# Pairing a minibinder with an ABC transporter ATP-binding protein

The target is an ABC transporter ATP-binding protein from the Terrabacteria group, or possibly one domain of it. Its site comprises an exposed β-strand edge, the adjoining turn and strand, and a nearby hydrophobic patch.

Target sequence: MGDRIAVMNKGRIVQLGNPLEVYDNPADTFVGGFIGTPPMNFLEAKVSSSGSSSIVEVSGGSFEFPGDVAALAGHDLLLGIRAEAIGVETAAADGLVRAKVIVLEPLGSHNLVTVRCGEDTLKVSIQADLFPQPESDVWLRLEPARIRWMDRETGTAIHTGAEELATETAVVIT

Starting minibinder, 77 residues: EDYNWSFLVRFDDDDDDDVTVSVAFYNDDDDDEYYFIVEEELDLSDIGIDVDDDDDEEIVYLAYEYFNENFDELLNR

The two are predicted to dock like this:
């Protein structure tokens, strides 16, 4: 495997970097959908503040997000998350989002499950010995450290967890 | 005919002269899936690209232009 990949779209480099970095931190929804199998899931989302934490709303429900994403409040967002970063439970609990199983694809080393979460369809990777049945309910745990925020209009990643966001703030100052 | 396509360049690990090029097509009119159509290993020295003198972004753009010129000929067969 090479140490770098470049993803181009319409004659422009969208992202150039280490394959793992491009997979884990796609520069936009195009890269997230292009790199990786299955593609990254994108859910329409909104954020609001609640005390020392934030509430993330998706069409299938809401959950508390630990961390500083208050700057995202009021923006139209996409929540990006890889299939393997979504946990599946068979019972409701705080912090989980309800979904309904559509189809299960056994792949040997794991199962790929397509679920309906509100208006969104997601792919979730689960261990090979779990077989949630079509039409049954499951509850999704979206791993907060693996959530990637995108601007809904442009699809561009929003750098709320990166330490290098100071450049964007400096432009506003001048 | 105008096609939309995306271009993936993967640099080989220790071989400075080789890249793998993958091209995927998509339809401009809808949100259809991307298709991988061509995957080809290019020897950059054979196509006149000197990896010792160029940076990564320049190499990517040069490979893109080379493939785009030859890909159009393949589409006309």
């Amino acid at each position: 495997m090479g140490d770098r990949i470049a993803v181009m779209n319409k004659g422009r480099i969208v992202q150039l970097g280490n394959p793992l970095e491009v997979y884990d931190n796609p520069a936009d929804t195009f890269v997230g959908g292009f790199i990786g199998t299955p593609p990254m899931n994108f859910l329409e989302a909104k954020v609001s503040s609640s005390g020392s934490s934030s509430i993330v709303e998706v069409s299938g429900g809401s959950f508390e997000f630990p961390g500083d994403v208050a700057a995202l409040a009021g923006h139209d967002l996409l929540l990006g998350i890889r299939a393997e970063a979504i946990g599946v439970e068979t019972a409701a609990a705080d912090g989980l989002v309800r979904a309904k199983v559509i189809v299960l694809e056994p792949l040997g080393s794991h199962n790929l499950v397509t679920v309906r979460c509100g208006e969104d369809t997601l792919k979730v990777s689960i261990q090979a010995d779990l077989f949630p049945q079509p039409e049954s309910d499951v509850w999704l745990r979206l791993e907060p450290a693996r959530i990637r925020w995108m601007d809904r209009e442009t699809g561009t990643a929003i750098h709320t967890g990166a330490e290098e966001l100071a450049t964007e703030t400096a432009v506003v100052i001048t | 005919e105008d096609y939309n396509w995306s271009f993936l360049v993967r640099f080989d690990d220790d071989d400075d002269d080789d890249v793998t090029v993958s091209v995927a097509f998509y339809n401009d009119d809808d949100d259809d899936e991307y298709y991988f159509i061509v995957e080809e290993e290019l020897d950059l020295s054979d196509i006149g690209i000197d990896v010792d003198d160029d940076d990564d972004e320049e190499i990517v753009y040069l490979a893109y232009e080379y493939f785009n010129e030859n890909f159009d000929e393949l589409l006309n067969r």

The binder's first strand pairs with target Arg4, Ala6 and Met8, while its helix lies over target Arg4, Met8 and Ile13. All structures and binding outcomes here are computed, and none has been measured. Each step alters the incumbent, the best design so far, and changes always name binder residues.

## The paired strand

The first step is Leu8Ala + Arg10Leu. Binder Leu8 rests against target Ile5, Phe34 and Ile35, and binder Arg10 against the same Ile5. In this variant, predicted recognition of the target is poorer. No reliable pose emerges; shortening Leu8 may remove nonpolar contact that this particular design cannot spare, though neither change is isolated.

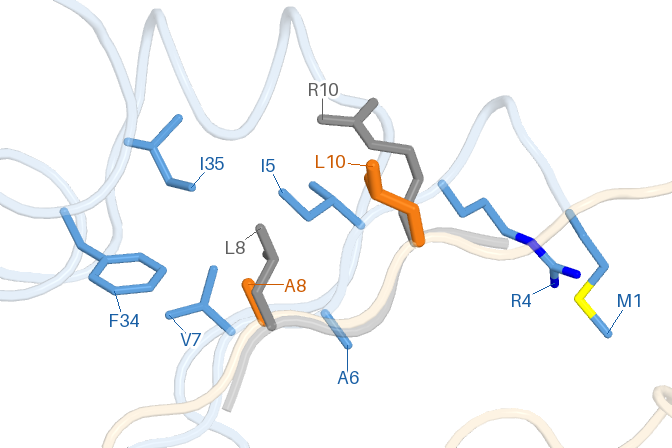
Leu8Ala + Arg10Leu, with old side chains gray, new ones orange and target residues, including Ile5, Phe34 and Ile35, blue. In every panel, a dashed line is a polar contact in that particular model; the description keeps to bonds found in a majority of the models.

Val9Ile + Phe11Thr + Asp56Gly alters two residues whose backbones bond to target Ala6 and Arg4, and an aspartate salt-bridged to that arginine. The combination presumably makes the binder inferior to the incumbent. Its placement is uncertain, but losing both a ring and a negative charge beside target Arg4 is a plausible cause.

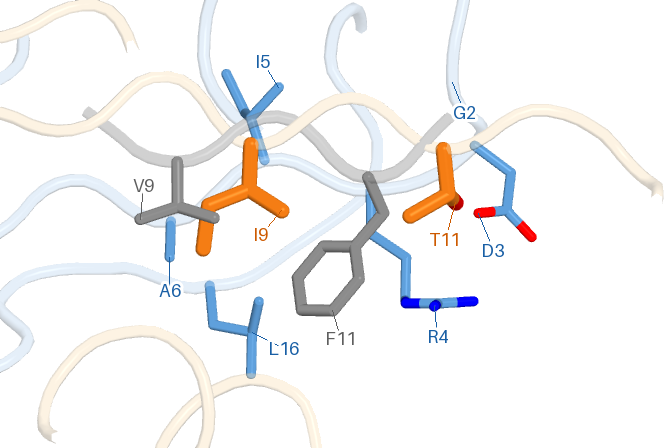
Val9Ile + Phe11Thr laid onto the earlier pose, beside target Arg4, Ile5 and Ala6.

In Trp5Met + Phe7Met + Asp13Glu, the original tryptophan grazes target Asn9 and Lys10, the phenylalanine pairs with and leans on target Met8, and the aspartate meets target Gly2. The computed binding outlook is positive, and the variant becomes the incumbent. Binder Met5 gains a backbone hydrogen bond to target Lys10, while Met7 and Glu13 inherit the old contacts. Longer strand pairing may outweigh the costs: Glu13 nears the like charge of target Asp3, binder Phe36 leaves target Phe34, and binder Tyr61 loses its hydrogen bond to target Ile13.

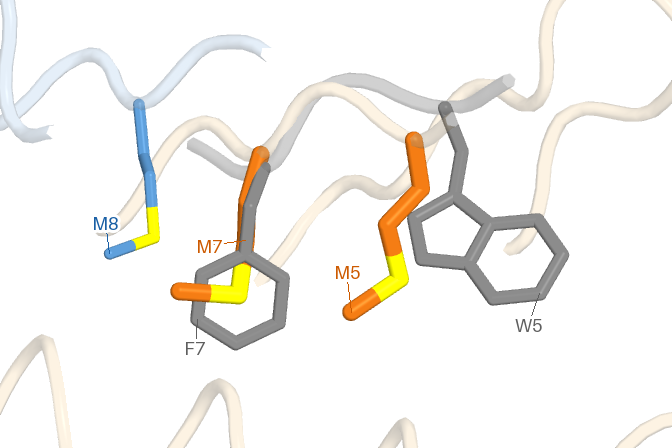
Phe7Met + Trp5Met, shown with target Met8.

Met7Gln + Val9Pro replaces the residues paired with target Met8 and Ala6. When it is introduced, modelled binding is greatly weakened, and no dependable pose remains. Proline lacks an amide hydrogen and fits poorly within a strand, so it probably disrupts the pairing, though glutamine may contribute.

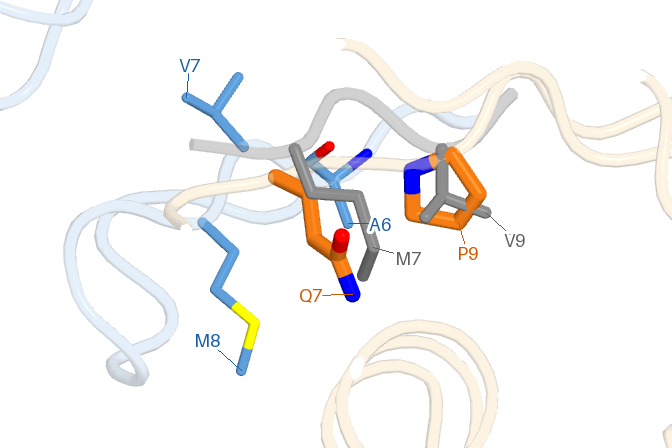
Met7Gln + Val9Pro superimposed on the earlier pose, with target Ala6, Val7 and Met8.

## Around the target's turn

Asp31Gln + Tyr61Arg changes an aspartate salt-bridged to target Lys10 and a tyrosine covering target Met8 and Ile13. The variant shows a large loss in predicted affinity and cannot be placed with confidence. Glutamine gives up the charge pairing, and arginine is probably a poor match for those nonpolar side chains.

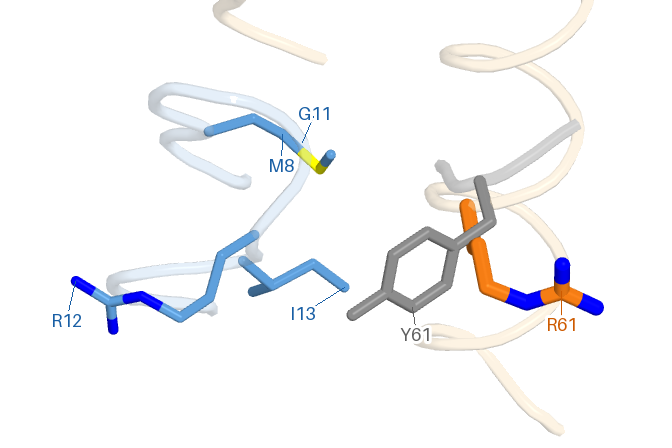
Tyr61Arg beside target Met8, Gly11, Arg12 and Ile13.

Met7Arg + Asp31Leu + Tyr61Trp involves the same two residues, plus the methionine lying against target Met8. Predicted recognition is far poorer, again without a settled pose. A charge beside target Met8, the missing salt bridge or the bulkier ring could each be responsible.

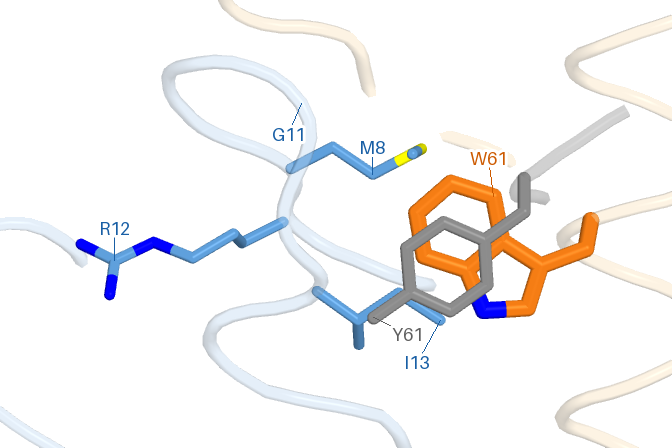
Tyr61Trp beside target Met8, Gly11, Arg12 and Ile13.

## The strand and the hydrophobic patch

Leu8Asn + Glu13Met + Glu57Lys exchanges the leucine on target Ile5, Phe34 and Ile35, and the glutamates touching target Gly2 and Ile13. This presumably leaves the binder far inferior to the incumbent. The geometry is unresolved, but asparagine may pay to shed water in a patch whose side chains offer no hydrogen bonds. The charge changes could also matter.

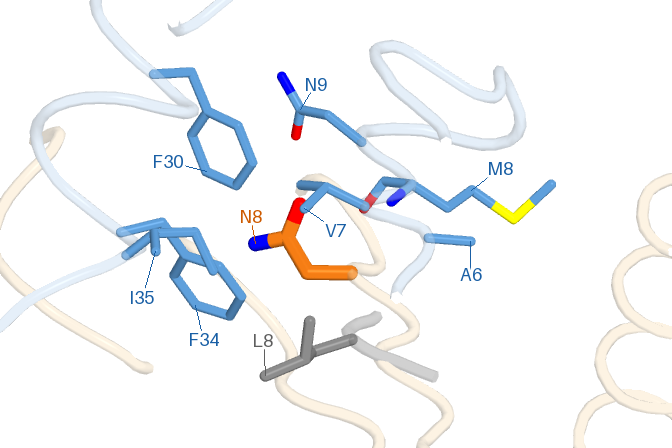
Leu8Asn laid onto the earlier pose, near target Phe30, Phe34 and Ile35.

Arg10Tyr + Phe11Tyr acts on the arginine touching target Ile5 and the phenylalanine paired with target Arg4. The computed outlook is negative. Yet binder Tyr10 reaches target Met1 as well as Ile5, Tyr11 adds a backbone bond to target Asp3, and binder Tyr61 regains its bond to target Ile13. These contacts do not explain the decline.

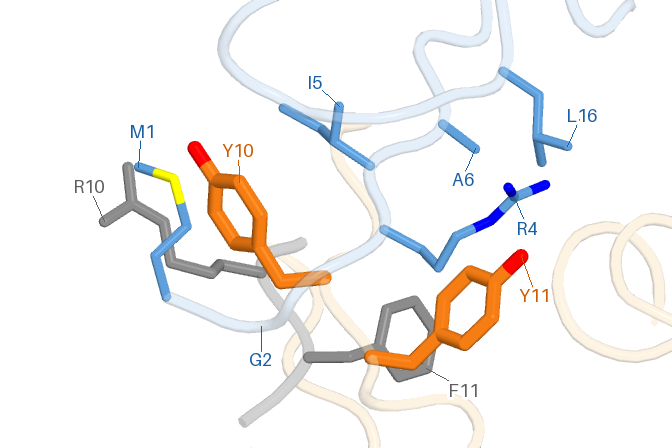
Phe11Tyr + Arg10Tyr with target Met1, Arg4 and Ile5.

Val9Pro + Glu57Met replaces the valine paired with target Ala6 and the glutamate against target Ile13. With these changes, binding is expected to be much weaker. No trustworthy pose appears, and proline's interruption of backbone pairing is again the likeliest cause, though it is not tested alone.

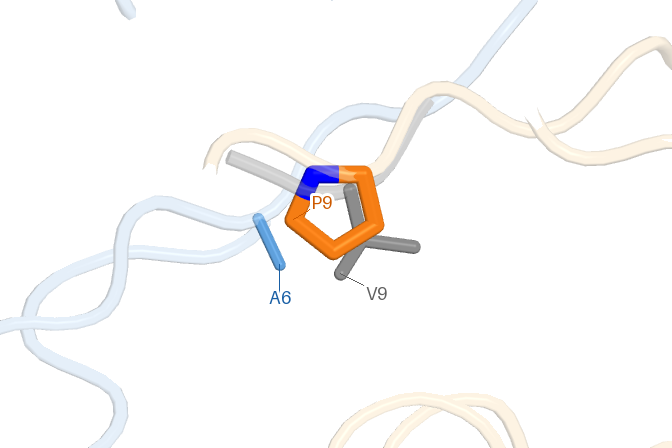
Val9Pro opposite target Ala6.

Val9Leu + Ser22Thr changes that valine and a second-strand serine with no persistent target contact. The result is a gain in predicted affinity and a new incumbent. Binder Leu9 keeps the bond to target Ala6, and Thr22 makes no lasting contact. Binder Asn4 now bonds to the backbone of target Lys10 and Gly11, and binder Ser6 to that of Lys10. Meanwhile binder Met5 loses its backbone bond, and Ser6 and Met7 no longer press on target Phe30 and Met8. Any benefit therefore seems indirect, perhaps a reseating of the strand.

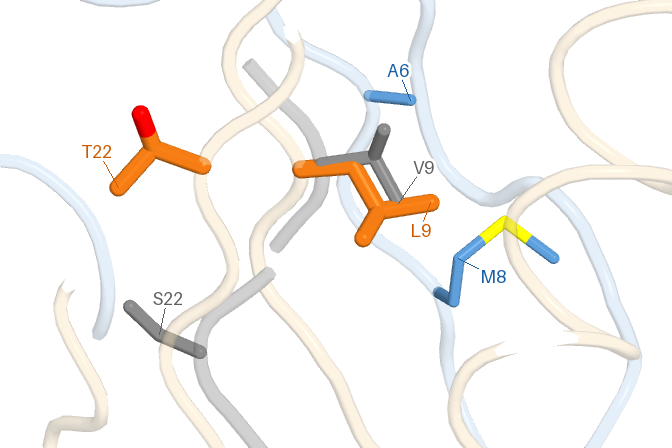
Val9Leu + Ser22Thr with target Ala6 and Met8.

Ser6Asn + Asp18Ile replaces a serine hydrogen-bonded to target Asn9 and Lys10, and an aspartate lacking a stable target partner. Predicted recognition is better, and both changes are kept. Binder Asn6 holds the backbone of target Lys10 while reaching target Phe30 and Phe34, so its longer side chain may link turn and patch. Binder Met7, Arg10 and Asp16 pick up target Met8, Ile5 and Met1, respectively. Ile18 stays off the interface but may stabilize the binder's second strand.

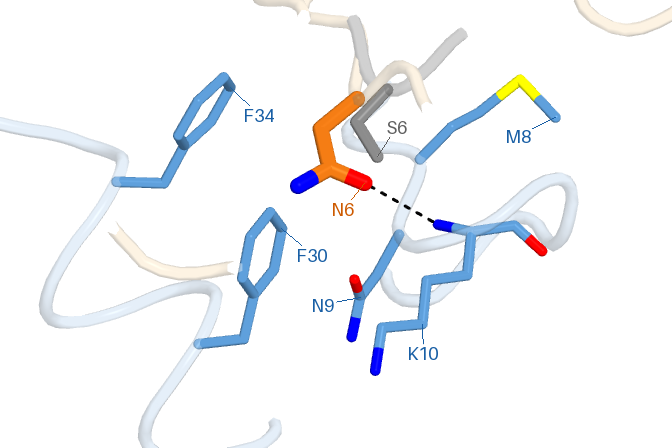
Ser6Asn among target Asn9, Lys10, Phe30 and Phe34.

## The helix and the strand beside it

Asp56Asn + Tyr61Arg alters the salt-bridge partner of target Arg4 and the tyrosine that covers target Met8 and bonds to Ile13. The pair presumably makes the binder far inferior to the incumbent. No convincing pose results; neutralizing the aspartate and putting charge on a nonpolar surface may both hurt.

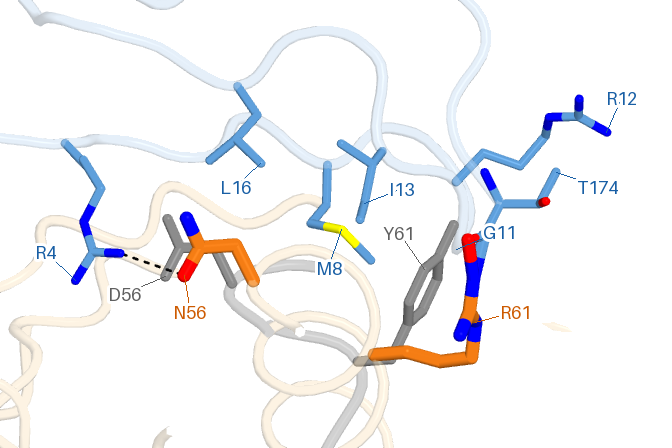
Tyr61Arg + Asp56Asn with target Arg4, Met8 and Ile13.

Leu8Ala + Leu9Val + Asp12Lys changes the leucine on the hydrophobic patch, the leucine paired with target Ala6, and a loop aspartate without steady contact. The computed outlook is roughly neutral, so the incumbent stays. Binder Ala8 retains only target Phe34, Val9 preserves the pairing, and Lys12 brushes target Gly2 and Asp3. New contacts from binder Arg10 to target Pro19 and binder Glu13 to target Gly2 may offset the lost packing.

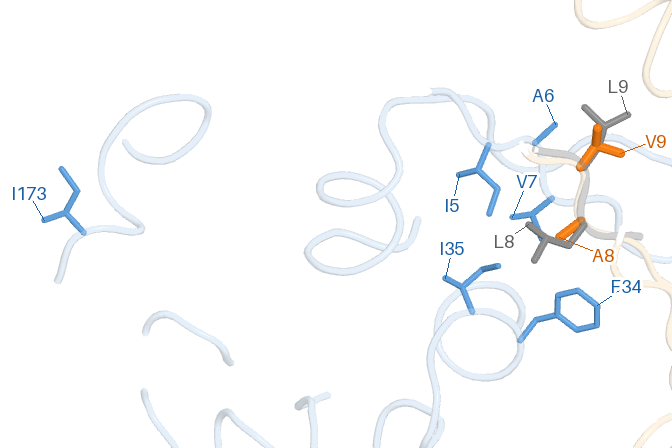
Leu8Ala + Leu9Val near target Ile5, Ala6, Phe34 and Ile35.

Asn6Arg + Asp56Gly replaces the asparagine spanning turn and patch, and the aspartate bridged to target Arg4. When it is introduced, modelled binding is sharply weakened. Binder Arg6 lies against target Asn9 and Phe30 without the bond to Lys10, and Gly56 merely skims target Met1 and Leu16. Binder Leu9 settles on target Ala6, but binder Ala24 and Tyr34 leave target Phe34. Uncovering that ring and losing the salt bridge probably both count.

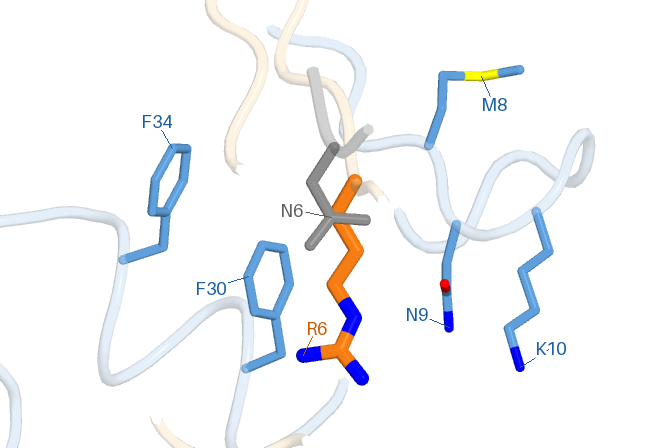
Asn6Arg among target Asn9, Lys10, Phe30 and Phe34.

Leu8Ala + Arg10Leu + Tyr64Glu changes the leucine on the patch, the arginine on target Ile5, and a helix tyrosine touching target Met8 and Gly11. The variant gains predicted affinity and becomes the incumbent. Binder Leu10 spreads over target Gly2, Ile5 and Pro19, while Ala8 keeps target Phe34 and Glu64 keeps target Met8. Binder Asp16 and Val60 release target Met1 and Ala6, and binder Tyr61 loses its hydrogen bond. Leucine's nonpolar reach may compensate for the small alanine. However, the same pair fares worse in the first step, so the gain appears to depend on Glu64, the intervening changes, or both.

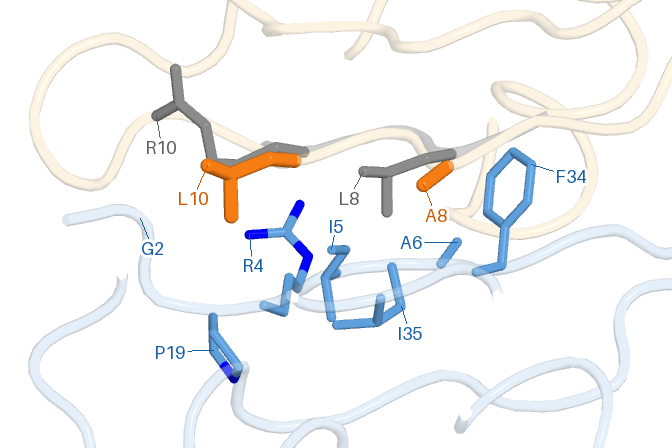
Leu8Ala + Arg10Leu with target Gly2, Ile5, Pro19 and Phe34.

## The assembled interface

This last incumbent is the best design overall, with a confidently modelled interface and far better predicted binding than the start. It carries Trp5Met + Ser6Asn + Phe7Met + Leu8Ala + Val9Leu + Arg10Leu + Asp13Glu + Asp18Ile + Ser22Thr + Tyr64Glu.

Final sequence: EDYNMNMALLFDEDDDDIVTVTVAFYNDDDDDEYYFIVEEELDLSDIGIDVDDDDDEEIVYLAEEYFNENFDELLNR

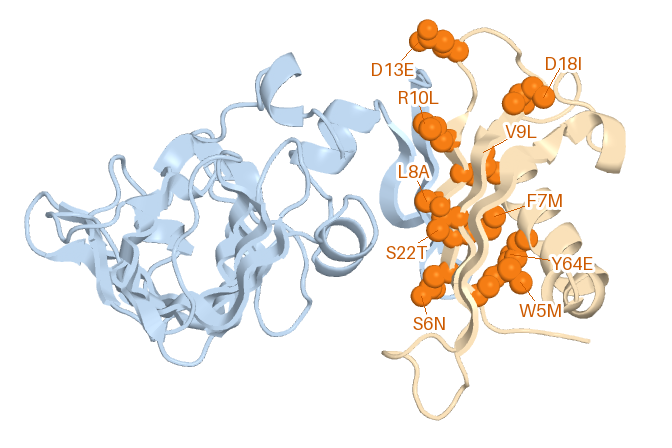
The final complex, with the target pale blue, the binder pale orange and side chains that differ from the start as orange spheres.

The predictions favor an unbroken binder strand whose positions 7, 9 and 11 pair with target Met8, Ala6 and Arg4 and carry nonpolar side chains, here methionine, leucine and phenylalanine. On the strand's other face, they favor asparagine at 6 to join the target's turn and aromatic patch, leucine or, depending on context, alanine at 8, and in the final setting leucine at 10. Around the strand, they favor keeping binder Asp31 and Asp56 opposite target Lys10 and Arg4, and binder Glu57, Val60 and Tyr61 over the surface formed by target Met8 and Ile13.

They disfavor variants with proline at binder position 9, arginine at 6, glutamine or arginine at 7, asparagine at 8, tyrosines at both 10 and 11, arginine or tryptophan at 61, or either salt bridge removed. Because every step combines changes, each single-position preference remains an inference.